# Tuning a minibinder against a pectinesterase family protein

Target sequence: MRGSVDFVFGNATAVIDKSTLHMLPWPGGTILAPNTDYRKKYGILITHSSINSTALSRTMYFGRPWHNSPEAHPQAVIRETLVSGAVDASQPWTNMTPDYPRSWARFKEYKNTGGGAGFGANAPKLTDAEAADFTAAKYLAGSDGWNPTKDNALGSID

Starting binder, 65 residues: MTIKEALEKAGATDVSVKYHKEDKNRIAISFKDNGKQYNIYIKDEDGNPLFHKLEKDPIDLSGDQ

Folding the sequences together gives this model.
Amino acid sequence: MRGSVDFVFGNATAVIDKSTLHMLPWPGGTILAPNTDYRKKYGILITHSSINSTALSRTMYFGRPWHNSPEAHPQAVIRETLVSGAVDASQPWTNMTPDYPRSWARFKEYKNTGGGAGFGANAPKLTDAEAADFTAAKYLAGSDGWNPTKDNALGSID
Amino acid sequence: MTIKEALEKAGATDVSVKYHKEDKNRIAISFKDNGKQYNIYIKDEDGNPLFHKLEKDPIDLSGDQ
Repeated sequence: MRGSVDFVFGNATAVIDKSTLHMLPWPGGTILAPNTDYRKKYGILITHSSINSTALSRTMYFGRPWHNSPEAHPQAVIRETLVSGAVDASQPWTNMTPDYPRSWARFKEYKNTGGGAGFGANAPKLTDAEAADFTAAKYLAGSDGWNPTKDNALGSID
Repeated sequence: MTIKEALEKAGATDVSVKYHKEDKNRIAISFKDNGKQYNIYIKDEDGNPLFHKLEKDPIDLSGDQ
């Protein structure tokens, strides 16, 4: 999965698991632009993955909040993922517009590694307690406990 | 255009798209792109899409087109 600007976007609840996301070099580039409905706890999760790039250090971002409807209050978590230093670790999320800044969105990290793993006040983190609620299993379960990530081959889900 | 056809057009290989037997809004997608593995799971109880944009043309990963 590769792209340069907002290349994973939408309101679906989705998990990207054990994947390699490649950021094509583009200054100010982003992976995610979710428009998650404010009524949904879960938007986009990237988990146990790798984010790589050949871009210059600190030139790219995890994402920005897409506000295309009154209901949009974007949510995303990137957790337990190896992150290239191409991501600006001091501010890994960016604004969509002045009216829809990164701080308005529901964006968090948890236990990321690598040169782009967020630090400081501009890189909000889940607490350990919160992280128990923002797992692939919790994103996908719904009312029936659907847990397809236990079999990352996809062919065993029946 | 199906999800598989759209991904293959964008250059993905080894594309597998599987729907939950009882709920067609739950989708498990795997593919390779440039030799790298991708695993994407979508649970869209409200019928909302997830798009993957490769350069200029978005791909709707949440259902056949």

The site on this pectinesterase family protein consisted mainly of strands and loops. The binder's third strand paired backbone to backbone with target Thr13, Val15, Asp17 and Thr20, while its fourth strand and flanking loops paired with Phe7, Phe9, Asn11 and Ala12. Binder side chains also reached the target's N-terminal Met1 and Arg2, and a patch around Leu140, Asp144 and Trp146.

All structures and effects on binding here were computed from predicted interfaces, not measured.

## 1. Lysine 18 to glutamine, asparagine 39 to aspartate

Compared with the starting design, this candidate showed a predicted loss of affinity. Gln18 gained contact with target Leu154 and Ile157, but Asp39 lost asparagine's side-chain hydrogen bonds to the backbone of target Asp17 and Lys18. Aspartate cannot donate such bonds, a plausible cause, though neither substitution was tested alone.

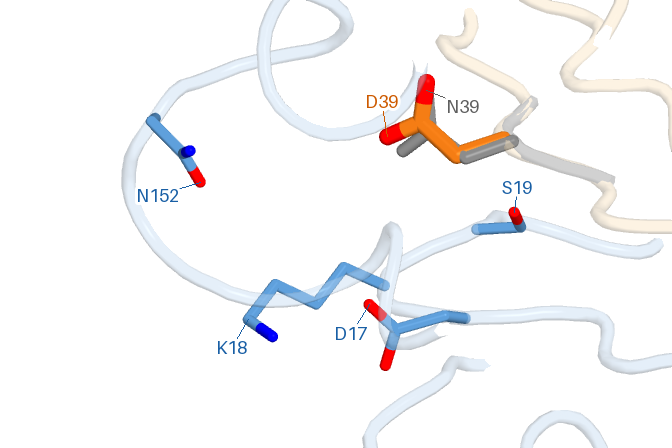
Asparagine 39 to aspartate near target Asp17, Lys18 and Ser19, with the old side chain gray, the new one orange and target residues blue. These views use one predicted model apiece and draw its polar contacts as dashes; the text counts only contacts that most of the models share.

## 2. Aspartate 46 to glutamate

This substitution seemed neutral for predicted binding. Neither acidic side chain made a lasting target contact from this loop, and the starting design remained the current lead.

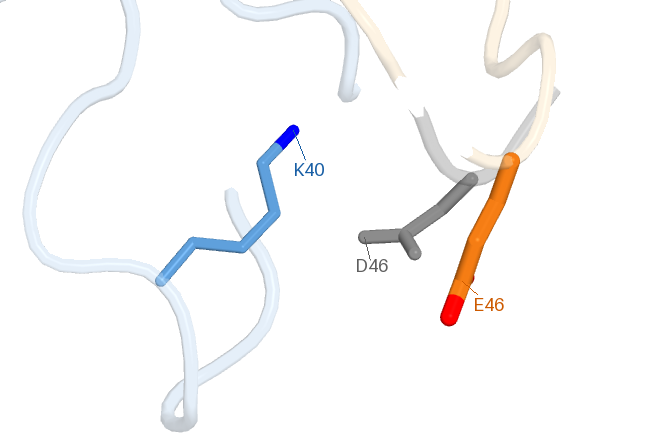
Aspartate 46 to glutamate, with target Lys40.

## 3. Lysine 18 to arginine, lysine 36 to phenylalanine

With these substitutions in place, the binder was predicted to bind better. On the first strand, where lysine had lacked a stable partner, Arg18 lay against target Leu154 and Ile157 and formed a salt bridge with Asp158. On the third, Phe36 kept the contact with target Thr20 and added His22, which suits an aromatic ring. Either could have helped, and both were carried forward.

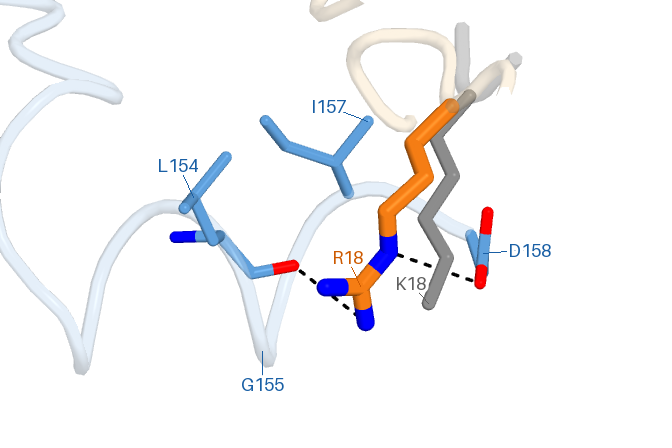
Lysine 18 to arginine, with target Leu154, Ile157 and Asp158.

## 4. Lysine 43 to methionine, phenylalanine 51 to methionine

The modelled binder bound about as readily as before. Met43 lost lysine's hydrogen bond to the backbone of target Tyr139 but touched Gly142 and Trp146 as well as Leu140. Met51, like phenylalanine, rested on target Phe9. Both preserved the strand pairing, and neither was kept.

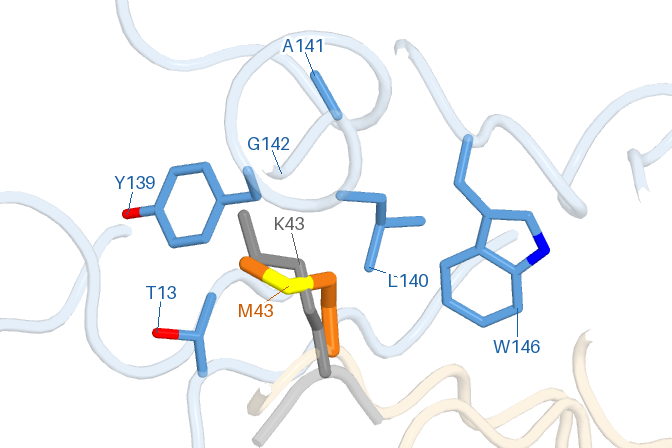
Lysine 43 to methionine, with target Tyr139, Leu140, Gly142 and Trp146.

## 5. Tyrosine 38 to isoleucine

Predicted affinity improved over the current lead. Tyrosine had lain against target Thr20 and Leu21, whereas isoleucine met Met1, as binder Phe31 and Asp33 now did too. A smaller, strand-favoring side chain may have let the target's N-terminus settle more comfortably. This candidate became the current lead.

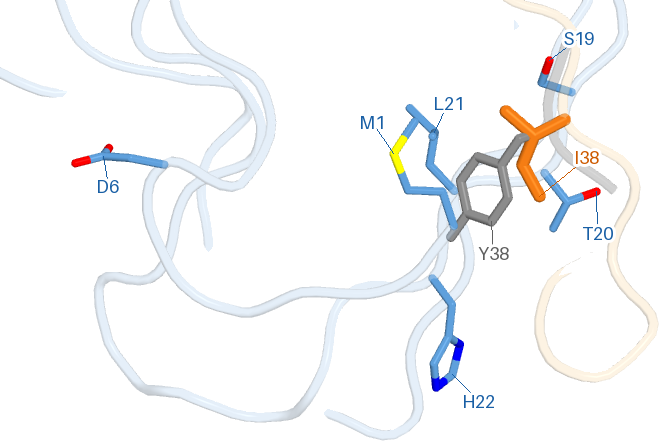
Tyrosine 38 to isoleucine, with target Met1, Thr20 and Leu21.

## 6. Aspartate 33 to proline, phenylalanine 36 to lysine

Against the current lead, this pair showed a large loss of computed affinity. Pro33 gave up aspartate's contacts with target Met1 and Arg2, including a salt bridge, and Lys36 no longer reached His22. The binder shifted, and its Pro49 lost backbone bonds to target Asn11 and Ala12. Proline may have distorted the second strand, though its share of the loss was not isolated.

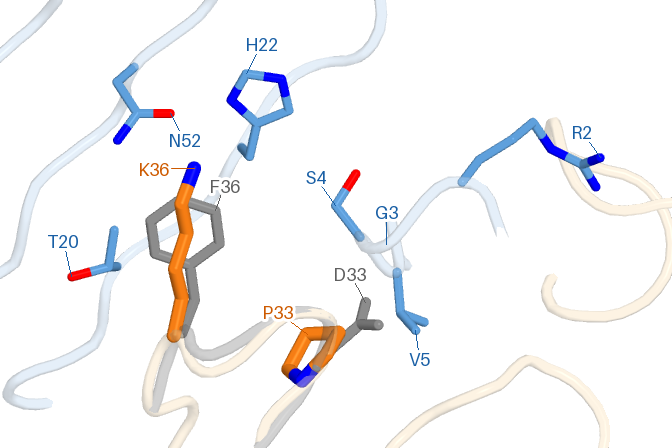
Aspartate 33 to proline and phenylalanine 36 to lysine, with target Arg2, Thr20 and His22.

## 7. Arginine 26 to isoleucine, isoleucine 38 to threonine

These substitutions seemed to leave predicted binding unchanged. On the second strand, Ile26 lost the salt bridge to target Asp144 but stayed against Trp146. Thr38 still touched target Met1 and added a hydrogen bond to its backbone. The effects may have been small or may have cancelled, and neither substitution was kept.

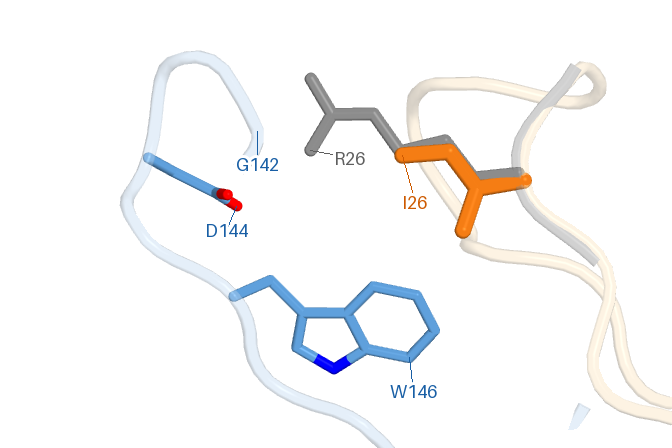
Arginine 26 to isoleucine, with target Asp144 and Trp146.

## 8. Lysine 21 to tyrosine, tyrosine 41 to glutamate

The binder was now expected to bind far less readily. Loop residue 21 traded target Ser156 for Ile157 and Asp158. Glu41 kept its backbone bond to target Val15 but brought a negative charge beside Asp17, and the binder moved. Repulsion and the missing ring were likely contributors, although Tyr21 could also have mattered.

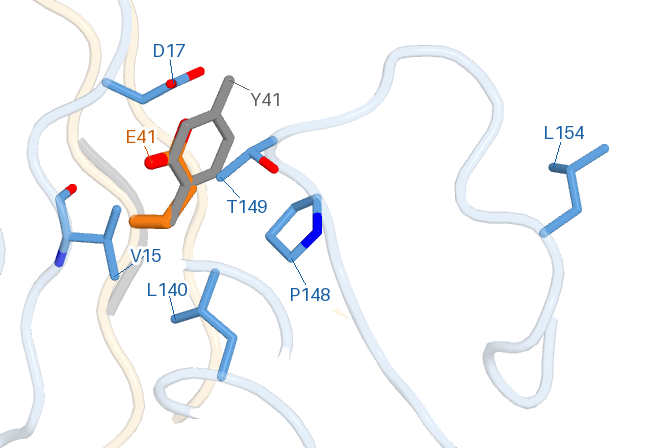
Tyrosine 41 to glutamate, with target Val15, Asp17, Leu140 and Pro148.

## 9. Phenylalanine 31 to valine

Computed affinity declined steeply from the current lead. Valine could not reach target Met1 as phenylalanine had, and binder Asp33 lost its salt bridge to target Arg2. Binder Pro49 also lost a backbone bond, so the large ring may have supported the binder's shape beyond its own contact.

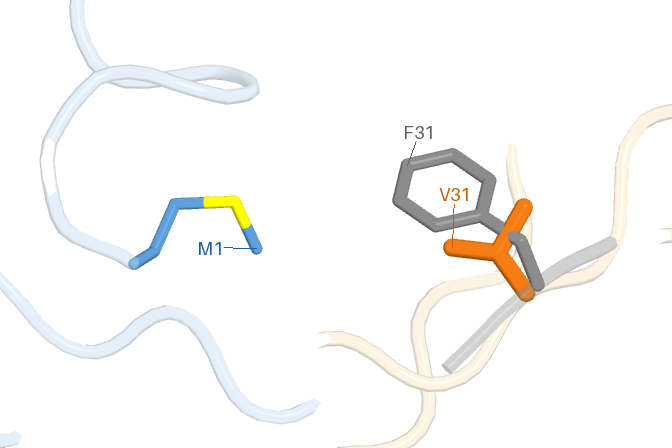
Phenylalanine 31 to valine, with target Met1.

## 10. Aspartate 33 to phenylalanine

Relative to the current lead, this candidate lost predicted affinity. Phenylalanine kept none of aspartate's contacts with target Met1 and Arg2. The binder repositioned, and its Phe31, Ile38 and Ile40 all left Met1, suggesting that the small acidic residue had helped hold the target's N-terminus.

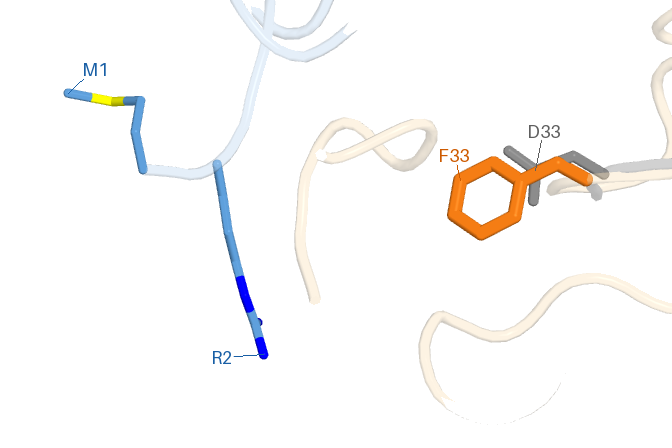
Aspartate 33 to phenylalanine, with target Met1 and Arg2.

## 11. Aspartate 33 to glutamine, isoleucine 42 to asparagine

This pair seemed to hurt modelled binding badly. Uncharged Gln33 only grazed target Met1 and Arg2, and binder Pro49 lost its backbone pairing. Residue 42 hardly met the target before or after, so any harm from asparagine may have come through the binder's own fold.

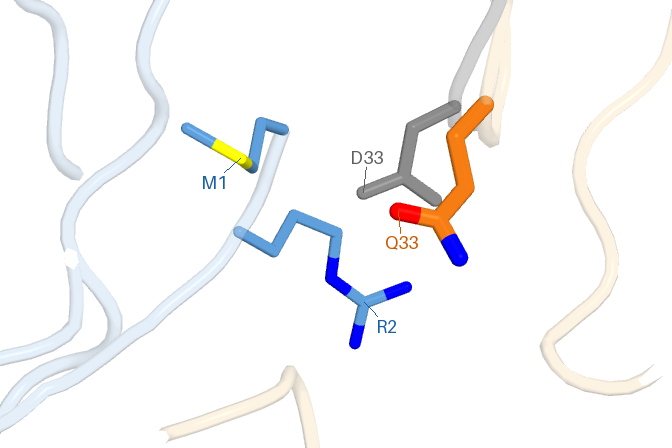
Aspartate 33 to glutamine, with target Met1 and Arg2.

## 12. Tyrosine 19 to phenylalanine

With phenylalanine here, the binder was predicted to bind worse. Tyrosine had rested on target Ile157, whereas the ring without its hydroxyl only brushed Gly155, Ser156 and Ile157. The hydroxyl may have helped position this first-strand residue, but the contacts did not show how.

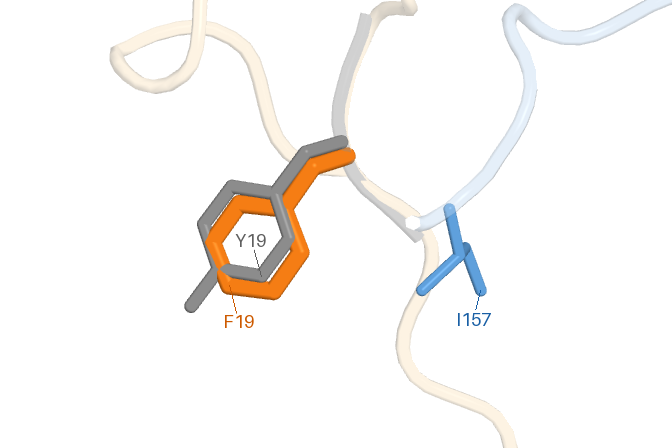
Tyrosine 19 to phenylalanine, with target Ile157.

## 13. Glutamine 37 to serine

The binder was expected to bind much as before. Position 37 bonded to target Thr20 through its backbone, which serine did equally well, so the side chain probably mattered little. The current lead kept glutamine.

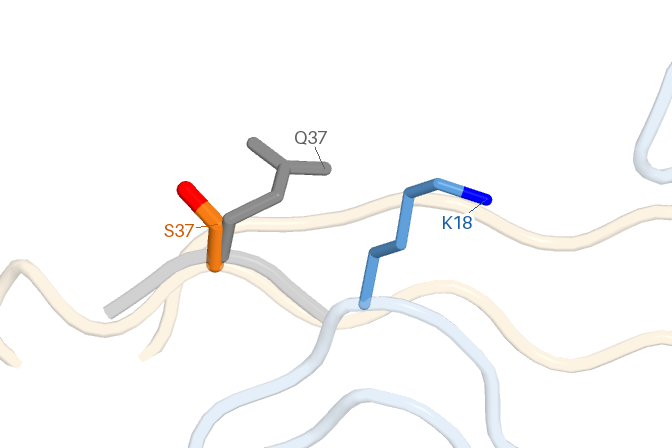
Glutamine 37 to serine, with target Lys18.

## 14. Arginine 26 to tyrosine

Predicted affinity fell far below that of the current lead. Tyr26 stayed against target Trp146 but lost the Asp144 salt bridge. Isoleucine had lost it too in candidate 7, with no net penalty, so the bulky ring may have been the greater problem. Farther away, binder Pro49 lost its backbone bonds and Leu50 left target Ile44.

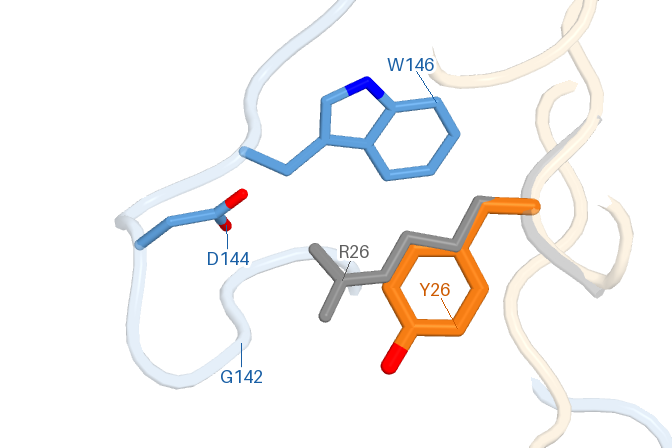
Arginine 26 to tyrosine, with target Asp144 and Trp146.

## 15. Leucine 50 to glutamate, lysine 53 to asparagine

Compared with the current lead, this candidate showed lower computed affinity. Leu50 had nestled among target Val8, Ala14 and Ile44, a hydrophobic patch ill suited to a charge, and glutamate merely skimmed Phe7 and Val8. Asn53 lost lysine's backbone bond to target Phe7 and its contact with Phe9. Either loss could have contributed.

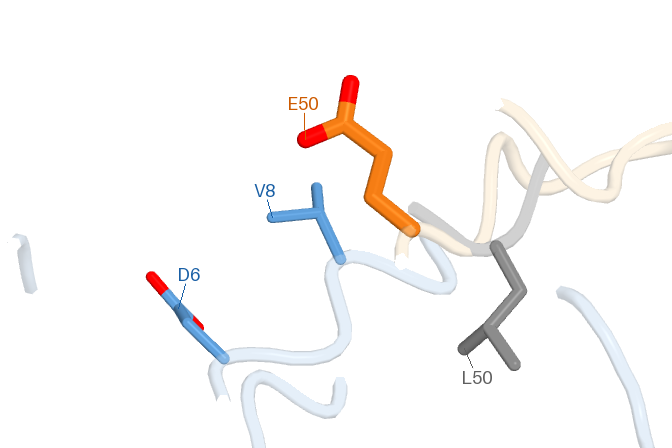
Leucine 50 to glutamate, with target Asp6 and Val8 and the old binder overlaid on the new pose.

## 16. Phenylalanine 51 to tyrosine, histidine 52 to threonine

These fourth-strand substitutions seemed to help predicted binding. Tyr51 kept the backbone bond and side-chain contact with target Phe9. Thr52 kept a hydrogen bond to the backbone of target Phe7 but shed histidine's packing against Met1 and Phe7. Nearby, binder Leu50 gained target Ala12, and Lys53 gained Asp6. Threonine's preference for strands may have helped, but neither substitution could be credited alone. Both joined the current lead.

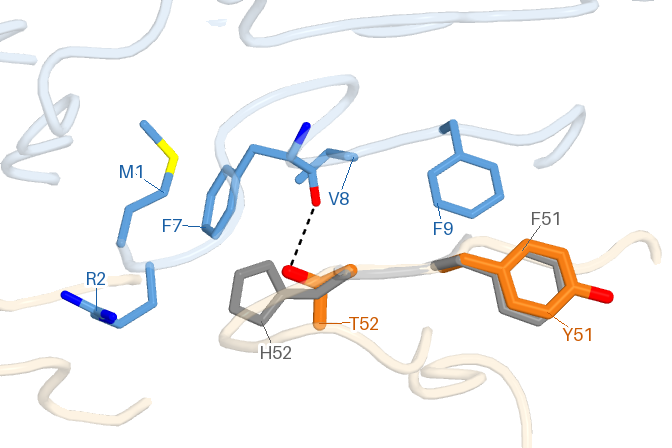
Phenylalanine 51 to tyrosine and histidine 52 to threonine, with target Met1, Phe7 and Phe9.

## 17. Tyrosine 51 to isoleucine, leucine 54 to proline

The modelled binder now bound much less readily. Ile51 lost tyrosine's hold on target Phe9, Pro54 lost leucine's backbone bond to Arg2 and contact with Phe7, and the binder shifted. Proline restricts the backbone and lacks an amide hydrogen, which may have disrupted this edge, though removing the ring could also have done so.

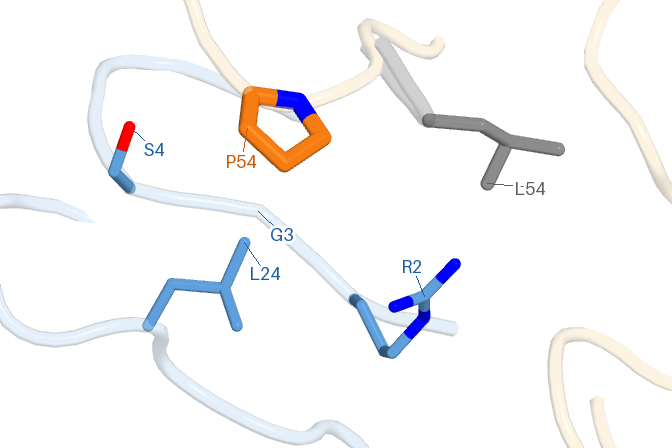
Leucine 54 to proline, with target Arg2, Gly3 and Ser4 and the old binder overlaid on the new pose.

## 18. Lysine 53 to leucine

Predicted affinity declined from the current lead. Leucine kept the backbone bond to target Phe7 and the contact with Phe9, but lost the hydrogen bond to Val5's backbone and the contact with Asp6. Lysine's charged tip probably suited this polar, acidic spot better.

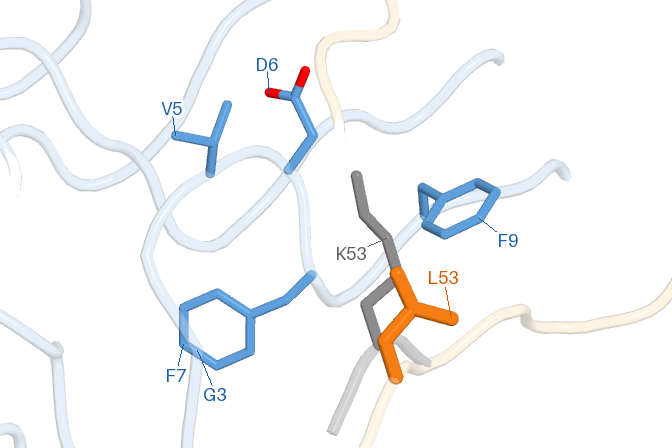
Lysine 53 to leucine, with target Val5, Asp6, Phe7 and Phe9.

## What this target wants from a binder

Candidate 16 was the best design, with far better predicted binding than the start. It carried Arg18, Phe36, Ile38, Tyr51 and Thr52.

Final sequence: MTIKEALEKAGATDVSVRYHKEDKNRIAISFKDNGFQINIYIKDEDGNPLYTKLEKDPIDLSGDQ

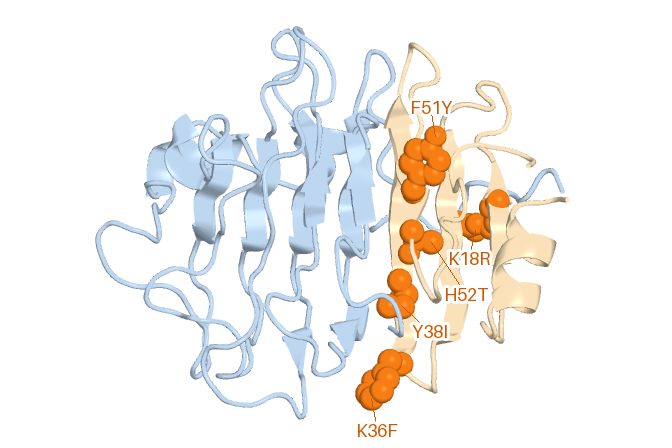
The final complex, with the target pale blue, the binder pale orange and side chains that differ from the start as orange spheres.

The predictions favored a binder that paired with the target's backbone along two stretches, binder residues 37 to 43 and 49 to 54. Along these, they favored a hydrogen-bond donor at 39, a hydrophobic residue at 50, lysine at 53, compact branched residues at 38 and 52, and aromatic rings at 36, 41 and 51, although methionine appeared tolerable at 51. Except at 38 and 53, these preferences rested on paired substitutions.

Around that core, the predictions favored keeping binder Tyr19, Phe31 and Asp33, with Arg18 facing the target's C-terminal tail and Arg26 beside target Asp144 and Trp146. Serine at 37 and glutamate at 46 made little difference. They disfavored aromatic rings at 26 or 33 and a smaller residue at 31. Less certainly, they also disfavored prolines at 33 or 54, and acidic side chains next to target Asp17 or in the hydrophobic patch around target Val8.